Minibinder variants against a C-type lectin domain-containing protein

The target is a C-type lectin domain-containing protein from Percomorphaceae.

Target sequence: PAGWQKFSCSCYLLSERSGSWHSARKHCTDQGADLVVIDSPNEQNFIVSITQYKTWIGLSDIEQEGTWKWVDGTPLTLKYWAPHQPDNKWSTENCVMIRYGGIYWNDGKCEASCQWVCEKQL

Starting binder sequence: SYVEESLRPFREVSANFVRILRSEGFPDLAAEARARQQRLEERFERRYRSLARSGLSADERDERREALLEESGLELKRLNNAFRRRARARRAAQ

Computed backbone of the complex, before any changes:
């Protein structure tokens, strides 16, 4: 399909538009995918290689404030937080984006507008 | 420290990229990429240390630090992508 790139056992799509974390997730699930789950250094390096701007990934504390979970339910283990992140400035929904040249993670309001990456397992 | 925390993700991304090139059969490109990444890292380390000693207000240092983090990430990505393209071209020529 147009815009999808294969890497390892998955296909990835970088959005052409920006939106909230929730709208980004809906866009991915409408296409049989979900927001990207980064579970290896190889995957982080690949995602870094295709992004240019603030980009949502499939990590949030929406389900339980202060508890980070991937959209597929796996626990947070591998981390690429920017210095002093996450800072949890917001007491409610926090979502995770790739920022700072596309190599670090930062948390922010889920309503903020970012591009996003969808992942569909092959 | 602040400087080490700023460089840690840079170092991790750099090291993993070199490992990927080596595992794909390009140890020469991996060595070259490592050398280029190290020079870039040294430039940014110097800039982070200079910023830490600057006498700027905390707010001004934070703003400059965020810009530096953005710049370092973009330069590392650009560098790594150049090597990724070289590896791809060599595979296609085989």
């Amino acid at each position: 399909p147009a815009g999808w790139q294969k890497f390892s056992c998955s296909c990835y799509l970088l959005s052409e538009r920006s939106g909230s974390w929730h709208s980004a997730r809906k866009h991915c699930t409408d296409q049989g995918a979900d927001l990207v789950v980064i579970d290896s250094p190889n995957e982080q390096n690949f995602i870094v290689s295709i992004t240019q701007y603030k980009t949502w990934i499939g990590l949030s504390d929406i389900e339980q404030e202060g508890t980070w979970k991937w959209v597929d339910g796996t626990p947070l283990t591998l981390k690429y937080w920017a210095p002093h992140q996450p800072d949890n400035k917001w007491s409610t929904e926090n979502c995770v984006m790739i920022r700072y040249g596309g190599i670090y993670w930062n948390d922010g309001k889920c309503e903020a507008s970012c591009q996003w990456v969808c992942e569909k397992q092959l | 420290s602040y400087v080490e925390e700023s460089l840690r993700p840079f170092r991790e991304v750099s090291a993993n990229f070199v490992r990927i090139l080596r595992s794909e059969g390009f140890p020469d490109l991996a060595a070259e990429a490592r050398a280029r990444q190290q020079r870039l890292e040294e430039r940014f380390e110097r800039r982070y240390r200079s910023l830490a000693r600057s006498g700027l207000s905390a707010d001004e240092r934070d703003e400059r630090r965020e810009a530096l983090l953005e710049e370092s990430g973009l330069e590392l990505k650009r560098l790594n992508n150049a090597f990724r393209r070289r590896a791809r071209a060599r595979r296609a020529a085989q």

All structures and outcomes here are computational predictions, assessed at the binding interface rather than measured.

Let's talk about F17S. It is predicted to hurt binding relative to the starting design, which remains the incumbent. Phe17, in the binder's first helix, only grazes target Asn45, and serine makes no steady contact. Binder Pro9 and Leu76 gain contacts elsewhere, so the contacts do not readily explain the decline.

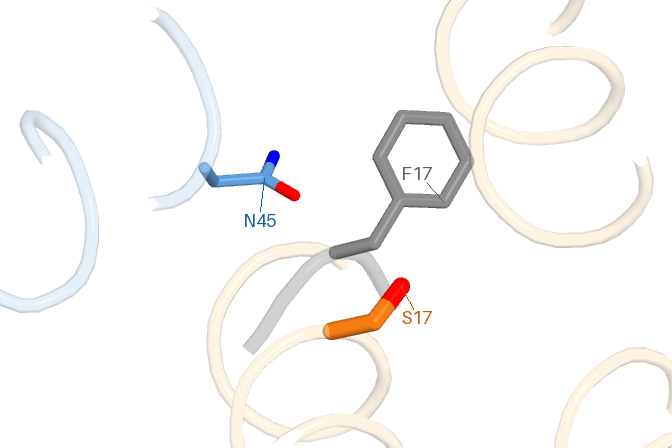
F17S beside target Asn45, with the old side chain in gray, the new one in orange and target residues in blue. These views use one predicted model apiece and draw its polar contacts as dashes; the description keeps to bonds found in a majority of the models.

The modelled grip of the S6V+L76R variant loosens, and it is set aside. In the incumbent, the backbone of binder Ser6 hydrogen-bonds to target Tyr104, while Leu76 in the third helix brushes target Ile103. The variant cannot be placed confidently on the target. A charge beside nonpolar Ile103 may be unwelcome, but the two mutations cannot be judged separately.

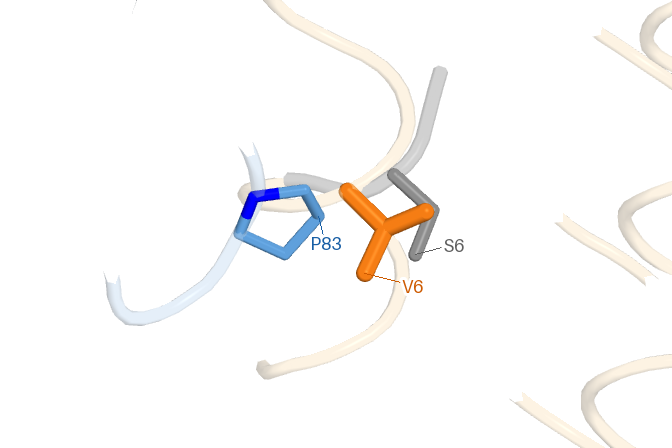
S6V with target Pro83.

The I20K variant is predicted to bind worse and is dropped. Binder Ile20, in the first helix, rests against target Asn42 and Asn45; with lysine, no reliable binding arrangement emerges. A compact, branched side chain may cover this helical surface better than a long, charged one.

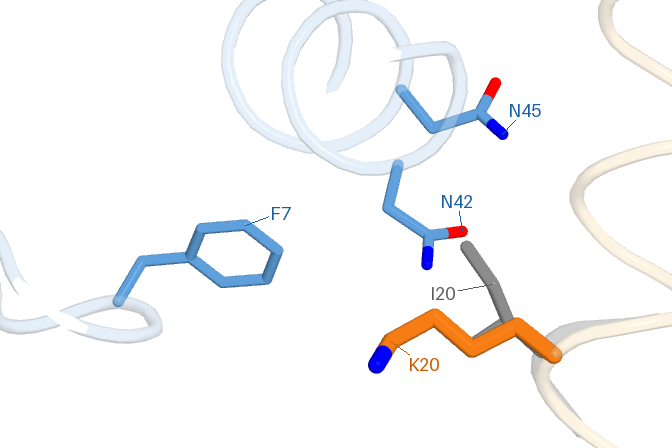
I20K with target Phe7, Asn42 and Asn45.

Carrying N16L, the binder is impaired in computed binding, so the incumbent stays. Binder Asn16, in the first helix, lies against target Pro41 and hydrogen-bonds to its backbone. Leucine touches Pro41 and Asn45 but cannot form that bond. A purely nonpolar side chain probably suits this asparagine-rich patch poorly.

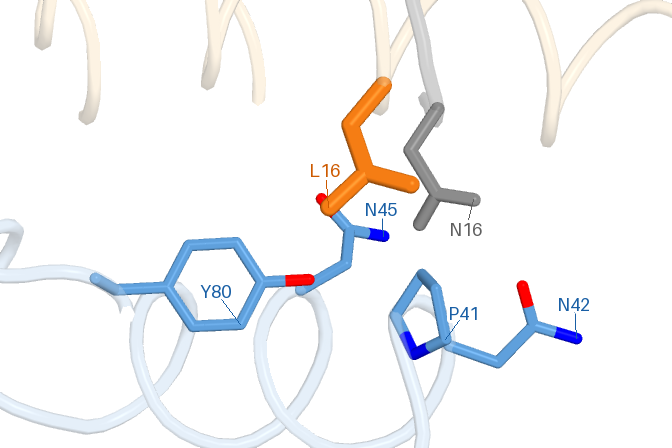
N16L with target Pro41, Asn42, Asn45 and Tyr80.

Let's talk about R65K. It leaves predicted binding about the same and is not kept. Binder Arg65, in the third helix, skims target Pro83 and His84, while lysine skims only His84. The swap preserves the positive charge at an apparently peripheral position.

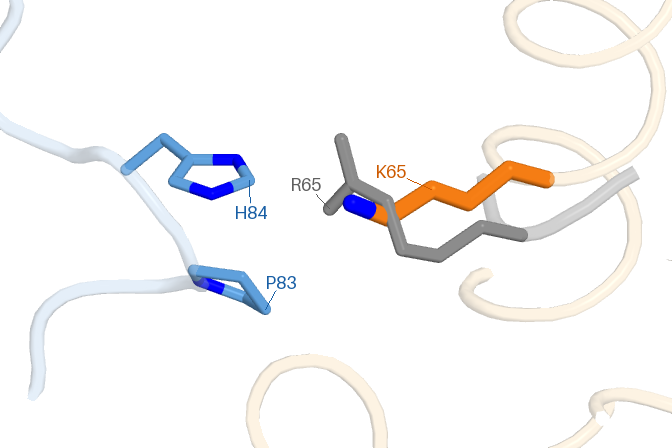
R65K with target Pro83 and His84.

The predicted grip of the F17Y variant neither tightens nor loosens, and binder Phe17 stays. Either ring makes only glancing contact with target Asn45, and the added hydroxyl finds no steady partner on the target.

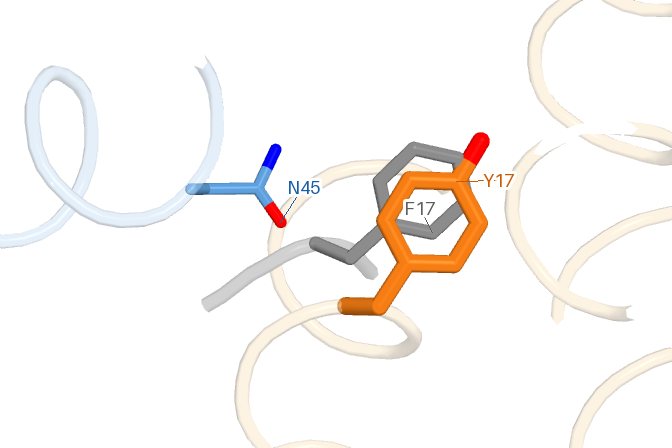
F17Y with target Asn45.

The R84F variant is expected to bind about as well and is not adopted. Binder Arg84, in the third helix, leans on target Ser49, whereas phenylalanine makes no lasting contact. Elsewhere, binder Glu5 and Asn16 gain hydrogen bonds while Glu70 loses its bonds to the target backbone, changes that may offset each other.

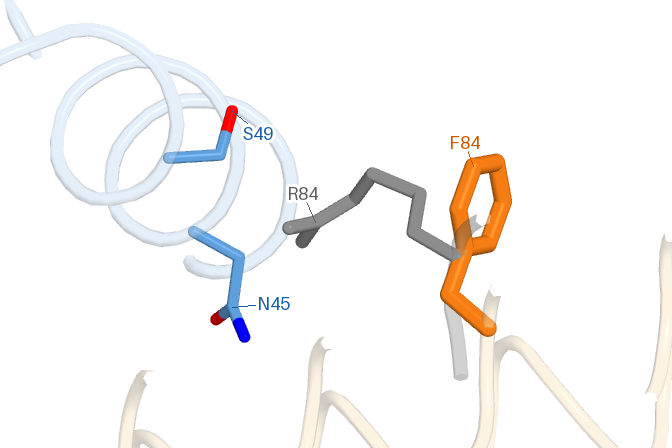
R84F with target Asn45 and Ser49.

Carrying G73A, the binder is impaired in predicted binding, and the mutation is discarded. Binder Gly73, in the third helix, sits close to target Tyr100, Gly101 and Ile103. With alanine, the placement of the binder becomes uncertain. Even a methyl group may crowd the spot where the helix passes these residues.

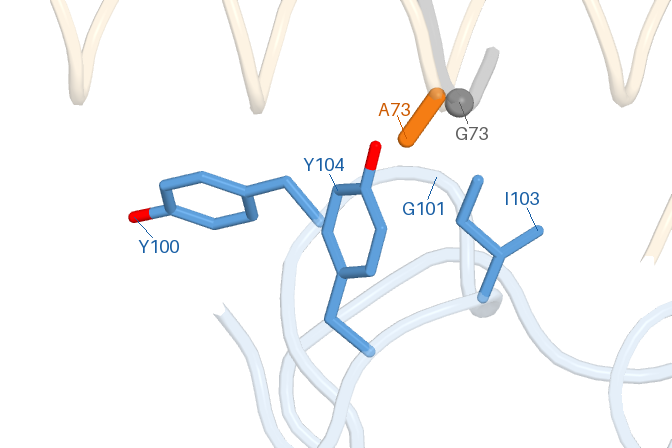
G73A with target Tyr100, Gly101, Ile103 and Tyr104.

Let's talk about E12M. It greatly helps predicted binding, and this variant becomes the incumbent. Binder Glu12, in the first helix, hardly reaches target Tyr80, but methionine settles against it. A flexible, nonpolar side chain plausibly suits the aromatic ring better than a carboxylate, which is costly to shield from water. Binder Pro9 also gains contact with Tyr80, and Glu5 engages target Pro83 and His84, although Glu70 and Lys77 lose hydrogen bonds to the backbone of target Gly101.

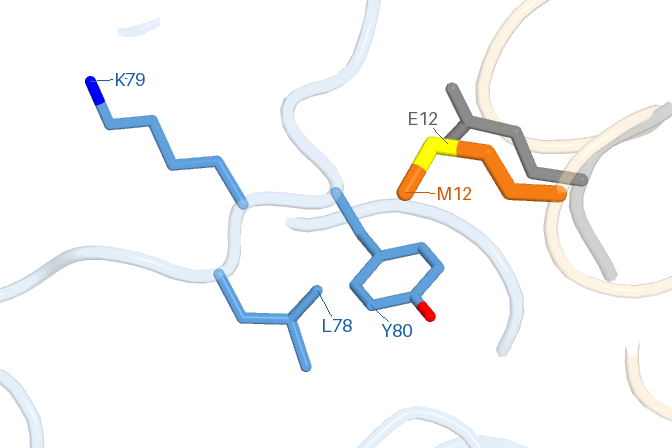
E12M with target Leu78, Lys79 and Tyr80.

The computed grip of the A67R+R90E variant is essentially that of the incumbent, and neither mutation is kept. Both positions lie in the binder's third helix and have no steady target contact before or after. Some contacts lapse elsewhere, including binder Ile20 with target Asn45, without evident cost.

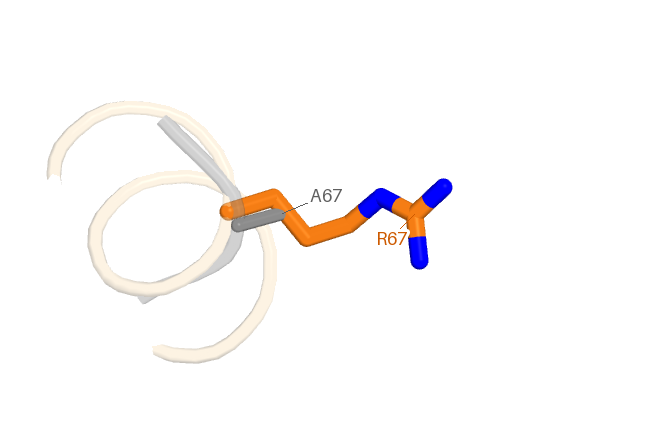
A67R, with no target residue close enough to be drawn.

The N16Y+Y48F variant is predicted to bind far worse and is rejected. In the incumbent, binder Asn16 hydrogen-bonds to target Asn42 and the Pro41 backbone, while Tyr48 in the second helix just reaches target Tyr104. The variant yields no trustworthy model of the complex. A bulky ring may not fit at binder position 16, though the loss of the Tyr48 hydroxyl could also contribute.

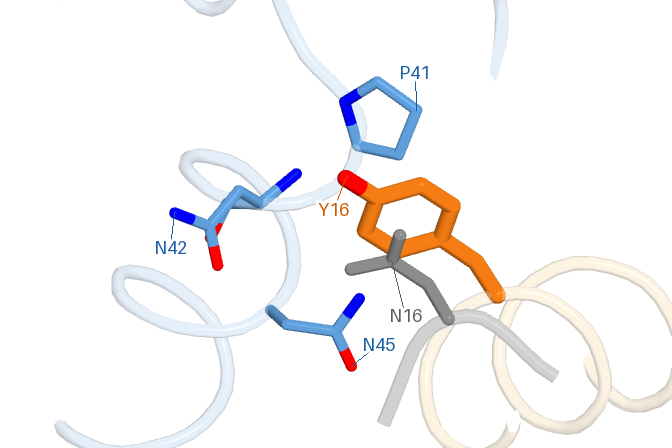
N16Y with target Pro41, Asn42 and Asn45.

Carrying E66Q, the binder is about unchanged in predicted binding, so the incumbent stands. Binder Glu66, in the third helix, forms a salt bridge with target Arg99 and a hydrogen bond with Tyr100. Glutamine loses both but still lies against Tyr100, and binder Lys77 regains its bond to the target Gly101 backbone. The salt bridge appears dispensable.

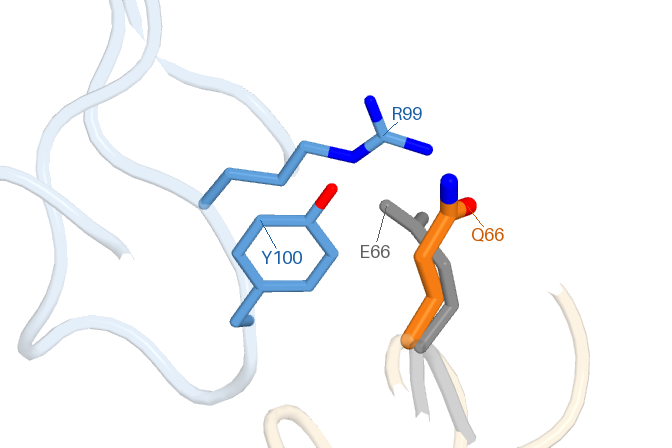
E66Q with target Arg99 and Tyr100.

Let's talk about N16H+K77H. The pair badly hurts predicted binding and is not retained. Binder His16 still hydrogen-bonds around target Pro41 and Asn42 but loses contact with Asn45. In the third helix, binder Lys77 lies against target Val48 and bonds to the Thr51 backbone; the shorter histidine bonds to the Val48 backbone instead and touches Ser49. Binder Tyr2, Glu5 and Pro9 lose contacts with the target loop spanning Tyr80 to His84. The rings may shift the binder away from that loop, but neither can be singled out.

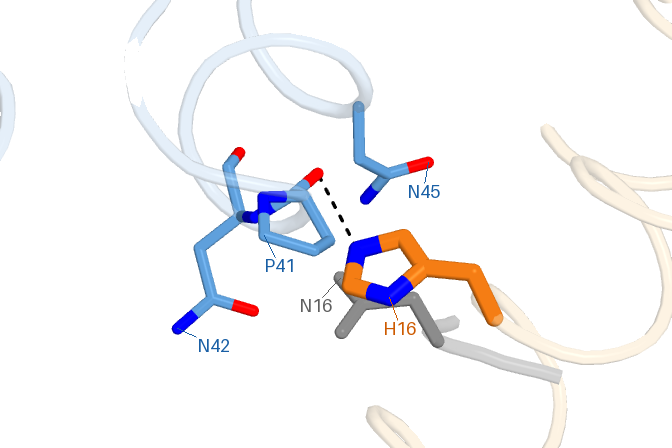
N16H with target Pro41, Asn42 and Asn45.

The modelled grip of the F17S variant, this time built on the incumbent with Met12, neither tightens nor loosens, and Phe17 is retained. Both side chains merely brush target Asn45, while binder Ile20 and Arg84 lose contacts with it. The same mutation lowered predicted binding in the starting design, so its effect seems to depend on the rest of the interface.

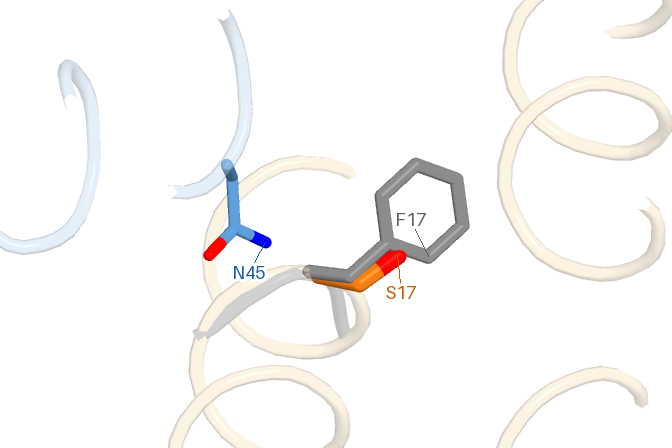
F17S with target Asn45.

The S6V+P9L variant is expected to bind much worse and goes no further. Binder Val6 touches target Pro83 but lacks the backbone hydrogen bond that Ser6 makes to Tyr104. Binder Leu9 keeps proline's contact with target Tyr104 but trades Tyr80 for Ala82 and Pro83, and binder Val13 also loses Tyr80. The larger side chains may push the first helix off that ring. Both variants containing S6V fare worse, but neither isolates it.

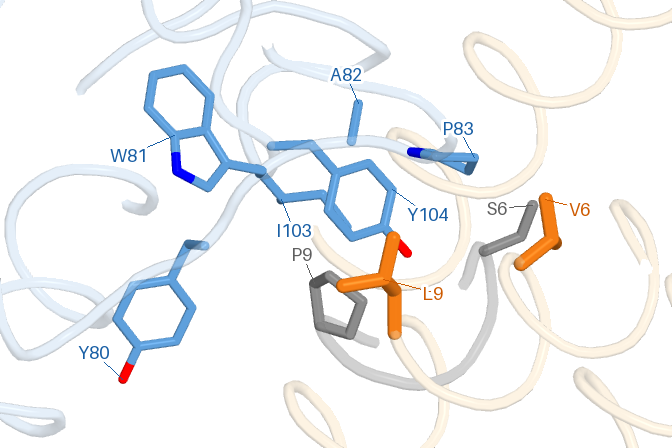
S6V+P9L with target Tyr80, Trp81, Ala82, Pro83, Ile103 and Tyr104.

Carrying N16E, the binder is improved in predicted binding, and this variant is the new incumbent. Binder Glu16 gives up asparagine's hydrogen bonds to target Asn42 and the Pro41 backbone, and instead lies along Pro41, Asn42 and Asn45. Those bonds are therefore not required. Since leucine also lacks such bonds and fared worse in the starting design, the advantage may lie in a longer, flexible side chain with a polar tip.

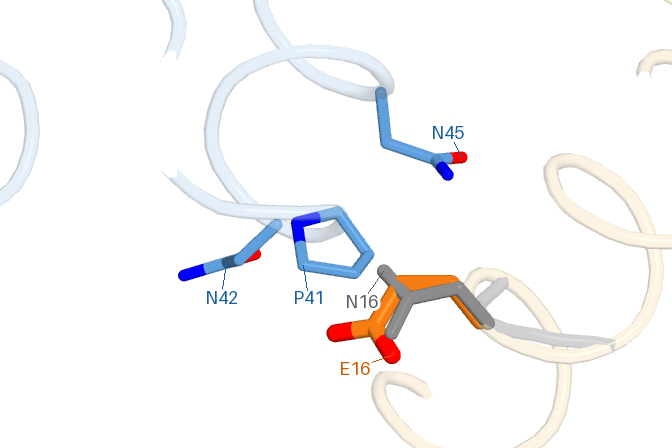
N16E with target Pro41, Asn42 and Asn45.

Let's talk about S50A. It makes no real difference to computed binding and is left out. Position 50 is in the binder's second helix, where neither serine nor alanine steadily touches the target.

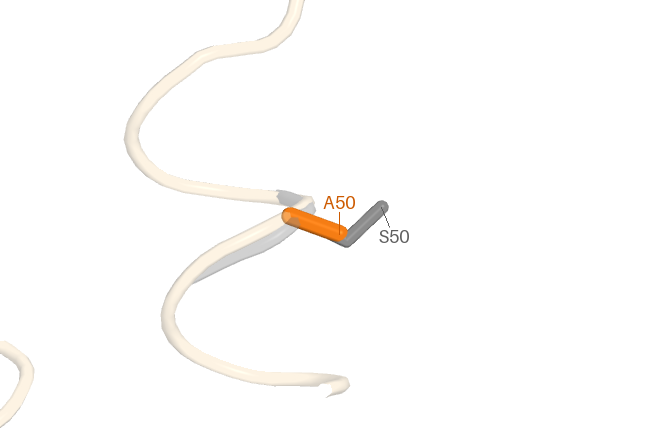
S50A, with no target residue close enough to be drawn.

The predicted grip of the Y48Q+N80L variant tightens, and it takes over as the incumbent. Binder Gln48 gives up tyrosine's faint contact with target Tyr104. In the third helix, binder Asn80 grazes target Asn45, and leucine grazes Val48 as well. Binder Ser6 gains contact with target Pro83, while Phe10 loses Ile103. Leucine may suit nonpolar Val48, but these light contacts explain little, and neither mutation can be credited alone.

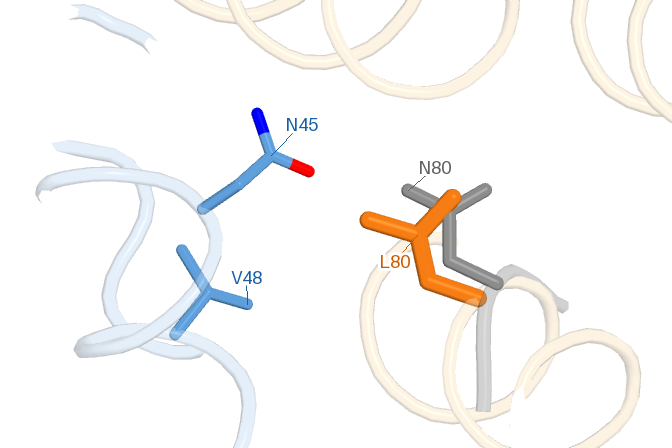
N80L with target Asn45 and Val48.

The E5D variant is predicted to bind about as well and is not taken forward. Binder Glu5, early in the first helix, rests on target Pro83 and hydrogen-bonds to the His84 backbone. The shorter aspartate keeps only the Pro83 contact, suggesting that the bond adds little.

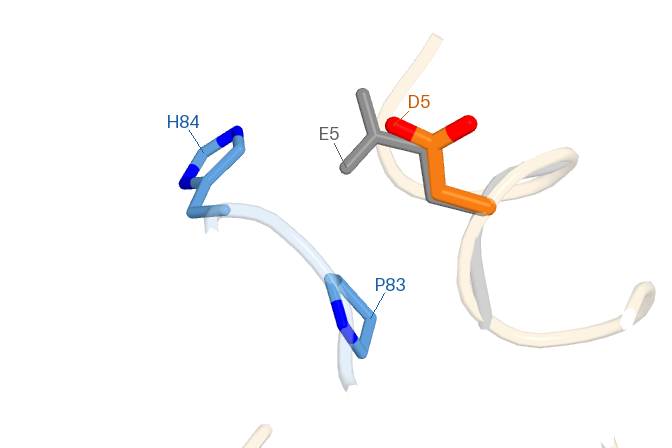
E5D with target Pro83 and His84.

The best design overall carries E12M+N16E+Y48Q+N80L. It has a confidently modelled interface and is predicted to bind far better than the starting design.

Final binder sequence: SYVEESLRPFRMVSAEFVRILRSEGFPDLAAEARARQQRLEERFERRQRSLARSGLSADERDERREALLEESGLELKRLLNAFRRRARARRAAQ

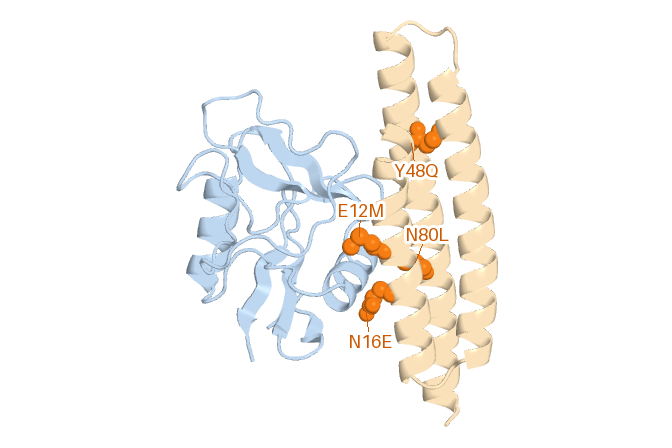
The whole final complex, with the target in pale blue, the binder in pale orange and the side chains that differ from the start as orange spheres.

The predictions favor a binder whose first and third helices carry the interface. On the first, the clearest preference is for a flexible, nonpolar methionine at position 12 against target Tyr80. Binder Pro9 and Val13 share that ring, and Ser6 sits by target Pro83 and Tyr104. Against target Pro41, Asn42 and Asn45, the models prefer polar, flexible Glu16 and branched, nonpolar Ile20.

On the third helix, they favor glycine at position 73, where space appears tight. The best design also keeps Leu69 against target Pro83, Tyr100 and Tyr104, Leu76 against Ile103, and the long Lys77 reaching past Val48 to the Thr51 backbone. Binder Gln48 and Leu80 are supported only as a pair. The Glu66 salt bridge and the Glu5 hydrogen bond seem optional, and the substitutions tried at binder positions 50, 65, 67, 84 and 90 matter little.

The predictions argue against leucine at binder position 16, lysine at 20 and alanine at 73. They also disfavor rings at 16, histidine at 77, arginine at 76 and larger side chains at 6 and 9, although that evidence comes only from paired mutations.